Client: The target is the type II toxin-antitoxin system HicB family antitoxin from a Rubrobacteraceae bacterium: MANYKYRVEIAYSEQDEGYIARVPELGCSAWGESVEEAAREVQDSIEAHLQALRKLGRPIPDPHVVTSA

The starting antibody Fv is: VH: QVQLVQSGAEVKKPGASVKVSCRASGYFIILDYVHWVRQAPGQGLEWMGWSYPPSGRTNYTQKFQGRVTLTTDTSINTAYMELSRLRPDDTAVYYCARLQPRGFGSYWLDPWGQGTLVTVSS VL: QSVLTQPPSASGSPGQSVTISCTGTSNNNIGDKYVSWYQHHPGKAPKLMIYENSKRASGVPDRFSGSKSGNTASLTVSGLQAEDEADYYCNSYGAKRRLVFGGGTKLTVL

Folding the sequences together gives this model.
């Protein structure tokens, strides 16, 4: 199972009447009716973007992980 | 160049089904939403629904719920719209279009396919 | 029935300006939503002209401009040219995550 370390930002969108999950390092996003659905949908978007980068021979962005003080 | 190229015109009898293809070039169809819009003769543009290729998830208007099926074959970079139980008033040009969901409120369709005329007549 | 209201037609002479309106309906207010505009020549794919109320799509001449005030969006075409003769559709978000279109405006260049 792929366990991506990219940042996922989730917020409610009044215009979409649902939640948008965004991944800044990859520039992708997904929509869902709930936080859980948006998070699941964006995992599929991450996988799709990584497959596209590999197919193009492009570098995979490093995730910016959070470390404890 | 990003393009969507659709299958050719179809003539169908009432009660039949039609399946329109929409092939992407210049990008991978798995990356973005695919929307479907139709235009009946003398009418404006009517939104039918979207599919999200990474998950296969779909969203349809109530009018088409139960009659439309949106699918994607990512191995050949192609989306499909199937409309069943055709009626004469389904005669229209059917368009596919890409939506890139970049942040909040990013709902515009670019590019569109060239359209597929489906004629339903006895 | 269209969900956004547009005049069915508009016209102007070459070199003049024409403004096409797009007004939200009772269940589809656009005051707090983004509006896009599409140009449609018969037999061709619709083409994105304006997105996010006022931003021009790539390759669209600066004589096309968009704006929104309250529940009404406007597309203005200045310096009219013969190739601008087309149908124009506004588009926004509907209730329950639908995209909604205006009824379309046939622009005639006299």

Consultant: Every structure and binding effect here is predicted by computer, not measured.

Client: With each chain numbered sequentially, is heavy P54Y predicted to raise, lower or preserve binding?

Consultant: To lower it. Heavy P54, in CDR-H2, rests against D44 and S45 on a target helix. With tyrosine there, the antibody cannot be placed reliably, so its contacts are unknown. The spot may need a compact residue, or the loop shape that proline imposes. The starting design remains the parent, the best so far.

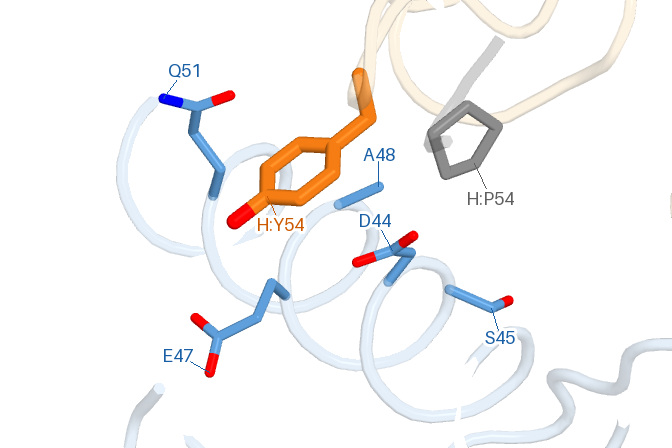
Heavy P54Y, with the old side chain gray, the new one orange, and target residues including D44, S45 and A48 blue. Each close-up shows one of several predicted models, with close polar atoms joined by dashes; the text follows the consensus of the predictions, so the two can differ.

Client: Does the heavy P101V variant bind more tightly than the parent in the predictions?

Consultant: Yes, far more tightly, and it becomes the parent. The CDR-H3 proline touches target S29 and hydrogen-bonds to it through the backbone, whereas valine has no lasting contact. The heavy G105 backbone gains a bond to target D16, but heavy Y52 loses contacts with target A30 and S45. This hardly explains so large a gain; perhaps removing proline lets the loop settle better.

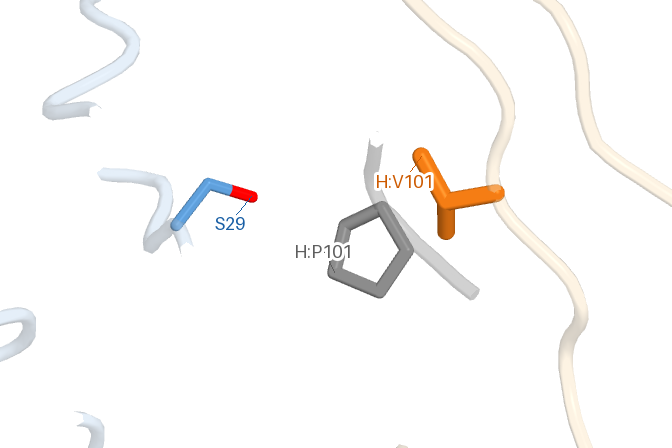
Heavy P101V beside target S29.

Client: How would you categorise the expected effect of heavy P54K on affinity?

Consultant: Strongly affinity-reducing. In this parent the proline fits against target D44, S45 and A48, while the lysine variant has no dependable pose. A positive charge near target D44 sounds attractive, but two larger replacements now fare badly, suggesting that shape matters more here.

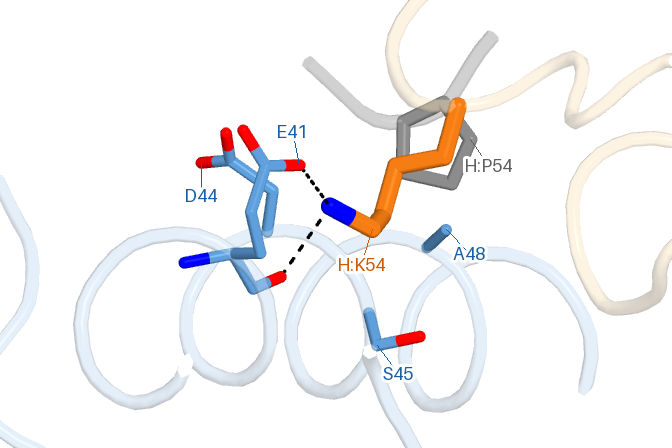
Heavy P54K with target E41, D44, S45 and A48.

Client: Is modelled complex formation favoured or disfavoured by heavy Y107G?

Consultant: Neither, so the parent stays. Glycine gives up the tyrosine's hydrogen bond to target D16, and light K96 loses a salt bridge to target E33. Meanwhile heavy Y33 and W50 engage target W31, and heavy Y52 meets target A30. These gains may offset the losses.

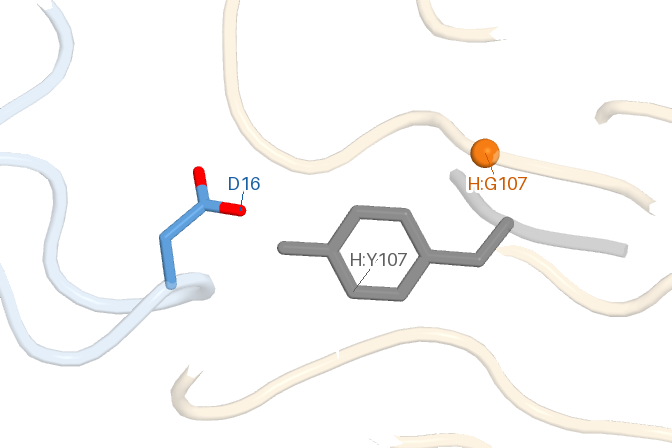
Heavy Y107G beside target D16.

Client: Consider heavy F104M. Does it raise, lower or preserve predicted binding?

Consultant: It preserves it, and is not carried forward. The CDR-H3 phenylalanine lies against target S13 and I20; methionine reaches I20 and R22 on a target strand. Heavy G105 loses its bond to target D16, while the same three contacts with target A30 and W31 appear. An aromatic ring seems optional here.

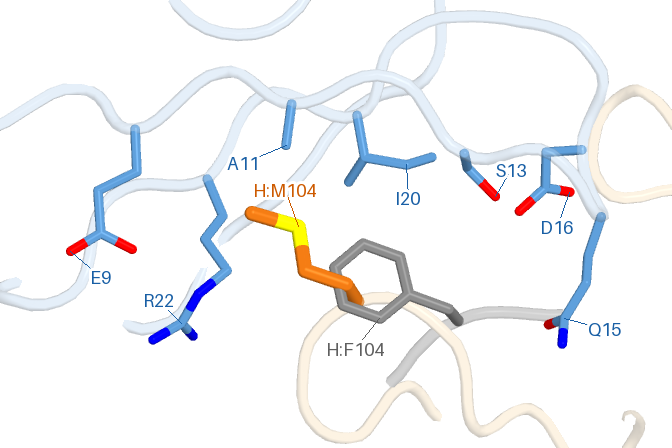
Heavy F104M among target residues including S13, I20 and R22.

Client: Is the heavy R57Y variant expected to bind more tightly than the parent?

Consultant: No, less tightly. This CDR-H2 arginine forms salt bridges with E37 and E41 on the target helix. Tyrosine still touches both, hydrogen-bonds to E37 and reaches target W31, but it is uncharged. The acidic pair probably wants a positive partner more than extra packing.

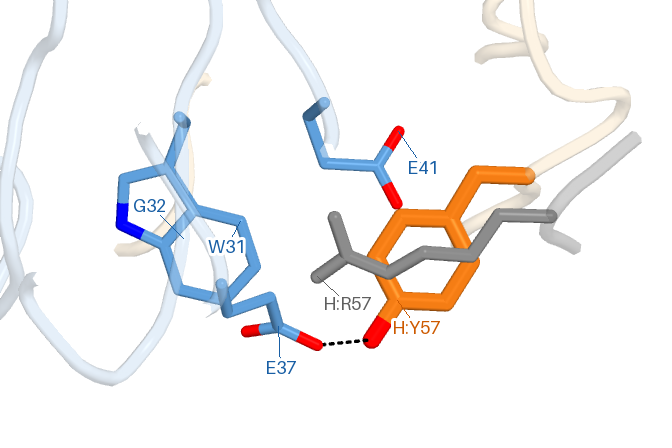
Heavy R57Y with target W31, E37 and E41.

Client: Is heavy F104K computed to be affinity-enhancing, affinity-reducing or affinity-neutral?

Consultant: Affinity-neutral, so phenylalanine stays. Lysine abandons the packing on target S13 and I20 and only grazes target Q15. The surrounding contacts shift as they do with methionine. With such different side chains tolerated, this position apparently contributes little that cannot be made up elsewhere.

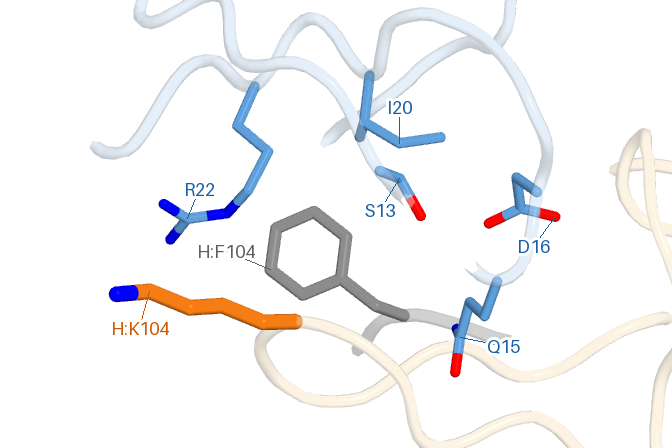
Heavy F104K near target S13, Q15 and I20.

Client: Do the predictions favour or disfavour complex formation with heavy S55F?

Consultant: They disfavour it. The CDR-H2 serine hydrogen-bonds to target E41 and touches target D44. Phenylalanine keeps only the D44 contact, and its neighbours suffer: heavy P54 leaves target A48, and heavy R57 loses its salt bridge to target E37. A small polar residue seems to suit this acidic face better than a bulky ring.

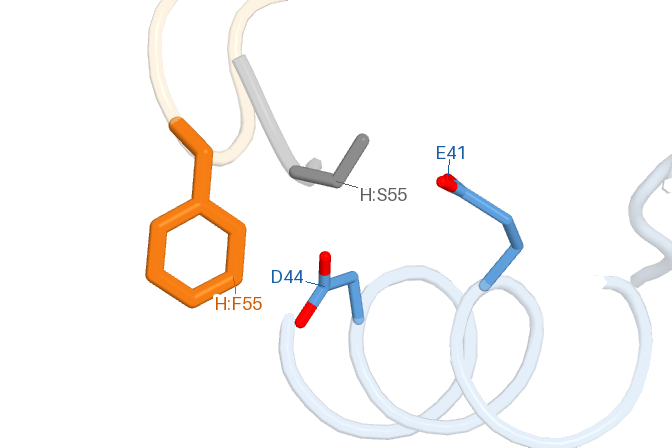
Heavy S55F with target E41 and D44.

Client: Take heavy Y33F. What does it do to computed binding?

Consultant: It lowers it sharply. The CDR-H1 tyrosine only brushes target W31 in the parent, and phenylalanine holds no contact, so direct contacts do not explain the size of the drop. In several other variants, however, the tyrosine hydrogen-bonds to the backbone of target W31. Removing its hydroxyl may close off that option.

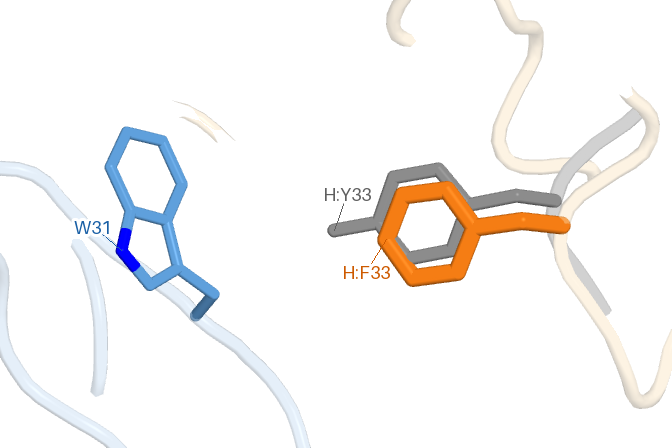
Heavy Y33F beside target W31.

Client: Tell me whether light R97E raises, lowers or preserves predicted binding.

Consultant: It lowers it greatly. This CDR-L3 arginine forms a salt bridge with target D16 and leans on target W31. The glutamate variant gives no trustworthy pose. A plausible reading is that it both removes arginine's interactions and brings a negative charge toward an acidic patch.

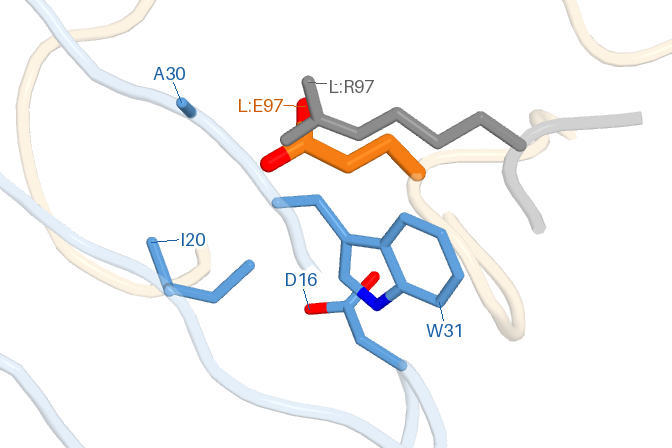
Light R97E with target D16, I20, A30 and W31.

Client: Does the heavy D32N variant bind more tightly than the parent, as modelled?

Consultant: Yes, more tightly, and the change joins heavy P101V in the parent. Neither residue keeps contact with the target, so the effect looks indirect. Next door, heavy Y33 now touches target A30 and bonds to the backbone of target W31, which heavy W50 also meets. Similar contacts arise in neutral variants, though, so shedding a negative charge against an acidic target may also matter.

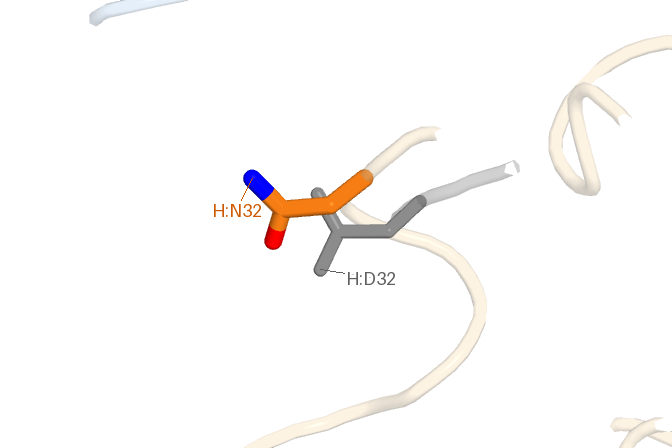
Heavy D32N, with no target residue near enough to be drawn.

Client: Which category of predicted affinity does heavy Y52F fall into?

Consultant: Affinity-enhancing, and it is carried into the parent. The CDR-H2 tyrosine lies on target A30 and E41 and hydrogen-bonds to target S45 and the S29 backbone. Phenylalanine forfeits both bonds but nestles against A30, E41 and S45. Burying a hydroxyl costs its interactions with water, and those bonds may not repay the cost.

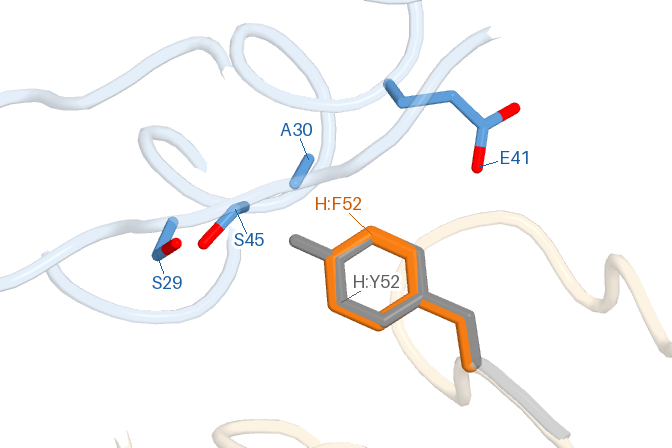
Heavy Y52F with target S29, A30, E41 and S45.

Client: Is complex formation expected to be favoured or disfavoured by heavy L31I?

Consultant: Neither; it is about the same, and leucine stays. That CDR-H1 leucine spans A48, H49 and A52 on the target helix, whereas isoleucine retains only H49. The exact shape of this hydrophobic side chain does not appear critical.

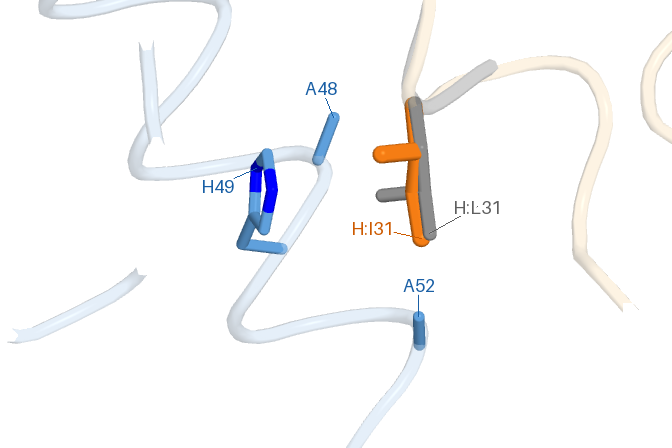
Heavy L31I with target A48, H49 and A52.

Client: Consider light R97N. Is modelled binding raised, lowered or preserved?

Consultant: Lowered, by a wide margin. In the current parent, arginine lies against target S29 and W31, hydrogen-bonds to S29, and bonds through its backbone to target D16. Asparagine keeps D16 and W31 but loses S29, probably for lack of reach. Heavy G103 and G105 also lose their backbone bonds to target R22 and Q15, so the disturbance seems to spread into CDR-H3.

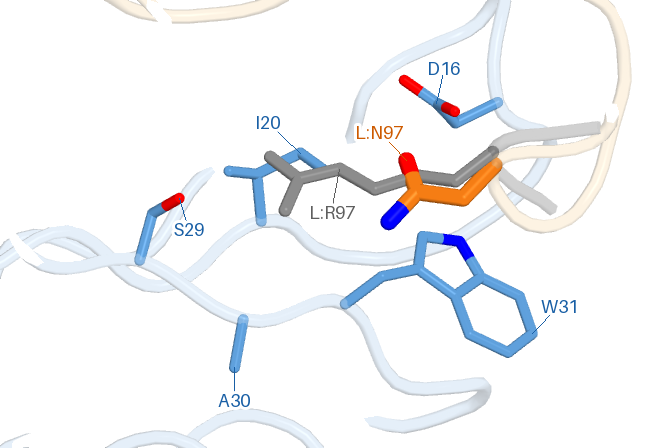
Light R97N near target D16, S29 and W31.

Client: Is light A95S predicted to raise, lower or preserve binding?

Consultant: To preserve it, leaving the parent as it is. Alanine and serine both sit against target E17 from CDR-L3. The added hydroxyl finds no hydrogen bond with the target, and either small residue seems adequate.

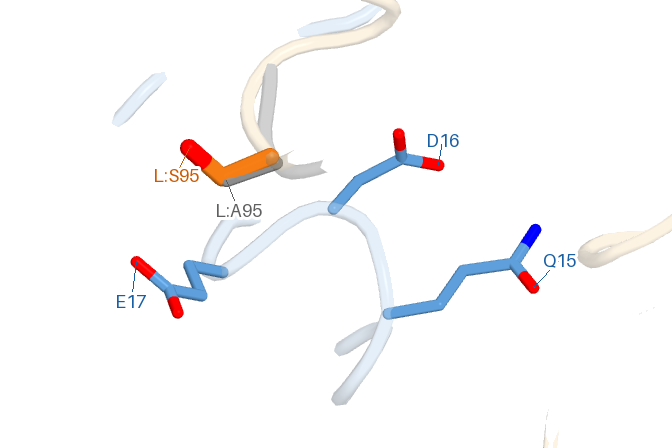
Light A95S with target Q15, D16 and E17.

Client: Is the light R97K variant computed to bind more tightly than the parent?

Consultant: No, less tightly. Lysine retains the positive charge, the backbone bond to target D16 and the contact with target W31, yet it too loses target S29. Charge alone is apparently insufficient: arginine's flat guanidinium group offers reach and hydrogen-bonding geometry that lysine lacks.

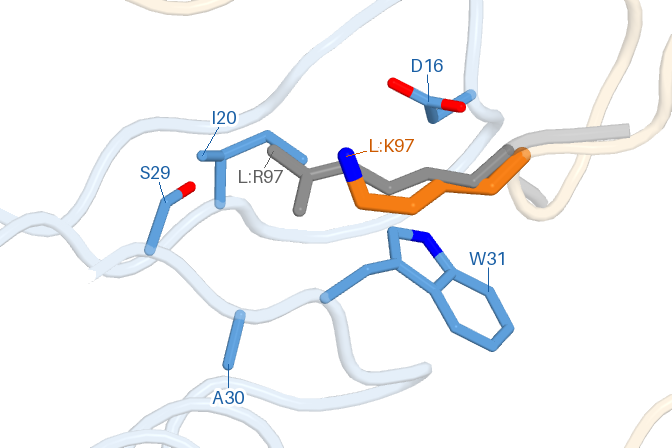
Light R97K near target D16, S29 and W31.

Client: How would you categorise heavy V101P for predicted affinity?

Consultant: Affinity-reducing, so valine stays. Both residues only skim target S29. With proline, heavy G103 loses its bond to target R22 and heavy R57 its packing on target E37, although new contacts form with target E9 and Q15. Valine thus beats proline in two backgrounds, which fits an effect on loop conformation.

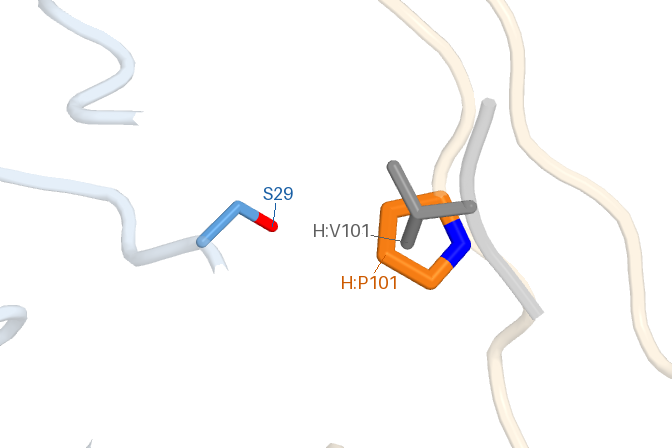
Heavy V101P beside target S29.

Client: Which design comes out best overall?

Consultant: The one carrying heavy P101V, D32N and Y52F. It is predicted to bind far better than the start, with a confidently modelled interface: VH: QVQLVQSGAEVKKPGASVKVSCRASGYFIILNYVHWVRQAPGQGLEWMGWSFPPSGRTNYTQKFQGRVTLTTDTSINTAYMELSRLRPDDTAVYYCARLQVRGFGSYWLDPWGQGTLVTVSS VL: QSVLTQPPSASGSPGQSVTISCTGTSNNNIGDKYVSWYQHHPGKAPKLMIYENSKRASGVPDRFSGSKSGNTASLTVSGLQAEDEADYYCNSYGAKRRLVFGGGTKLTVL

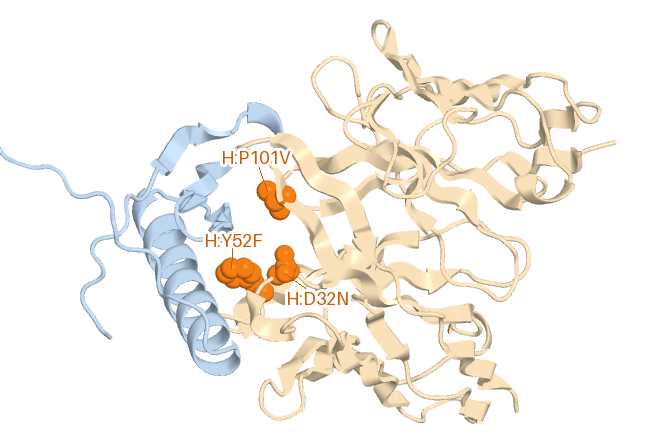
The final complex, with the target pale blue, the antibody pale orange and the side chains that differ from the start as orange spheres.

Client: What does this target want from a binder?

Consultant: Along the target helix bearing E37, E41 and D44, the predictions favour a closely fitted CDR-H2: phenylalanine at heavy 52, compact proline at heavy 54, a small hydrogen-bonding serine at heavy 55 and positive arginine at heavy 57. At the target strand from S29 to W31, they favour tyrosine at heavy 33 and arginine at light 97. Each hydroxyl needs judging in its own setting, since removing one helps at heavy 52 and costs dearly at heavy 33.

Residues with little or no contact count too: valine is preferred to proline at heavy 101, and asparagine to aspartate at heavy 32. By contrast, heavy 31, 104 and 107 and light 95 touch the target yet tolerate the replacements tried. The predictions argue against large side chains at heavy 54 or 55, trading the charge at heavy 57 for a ring, and replacing light R97, even with lysine.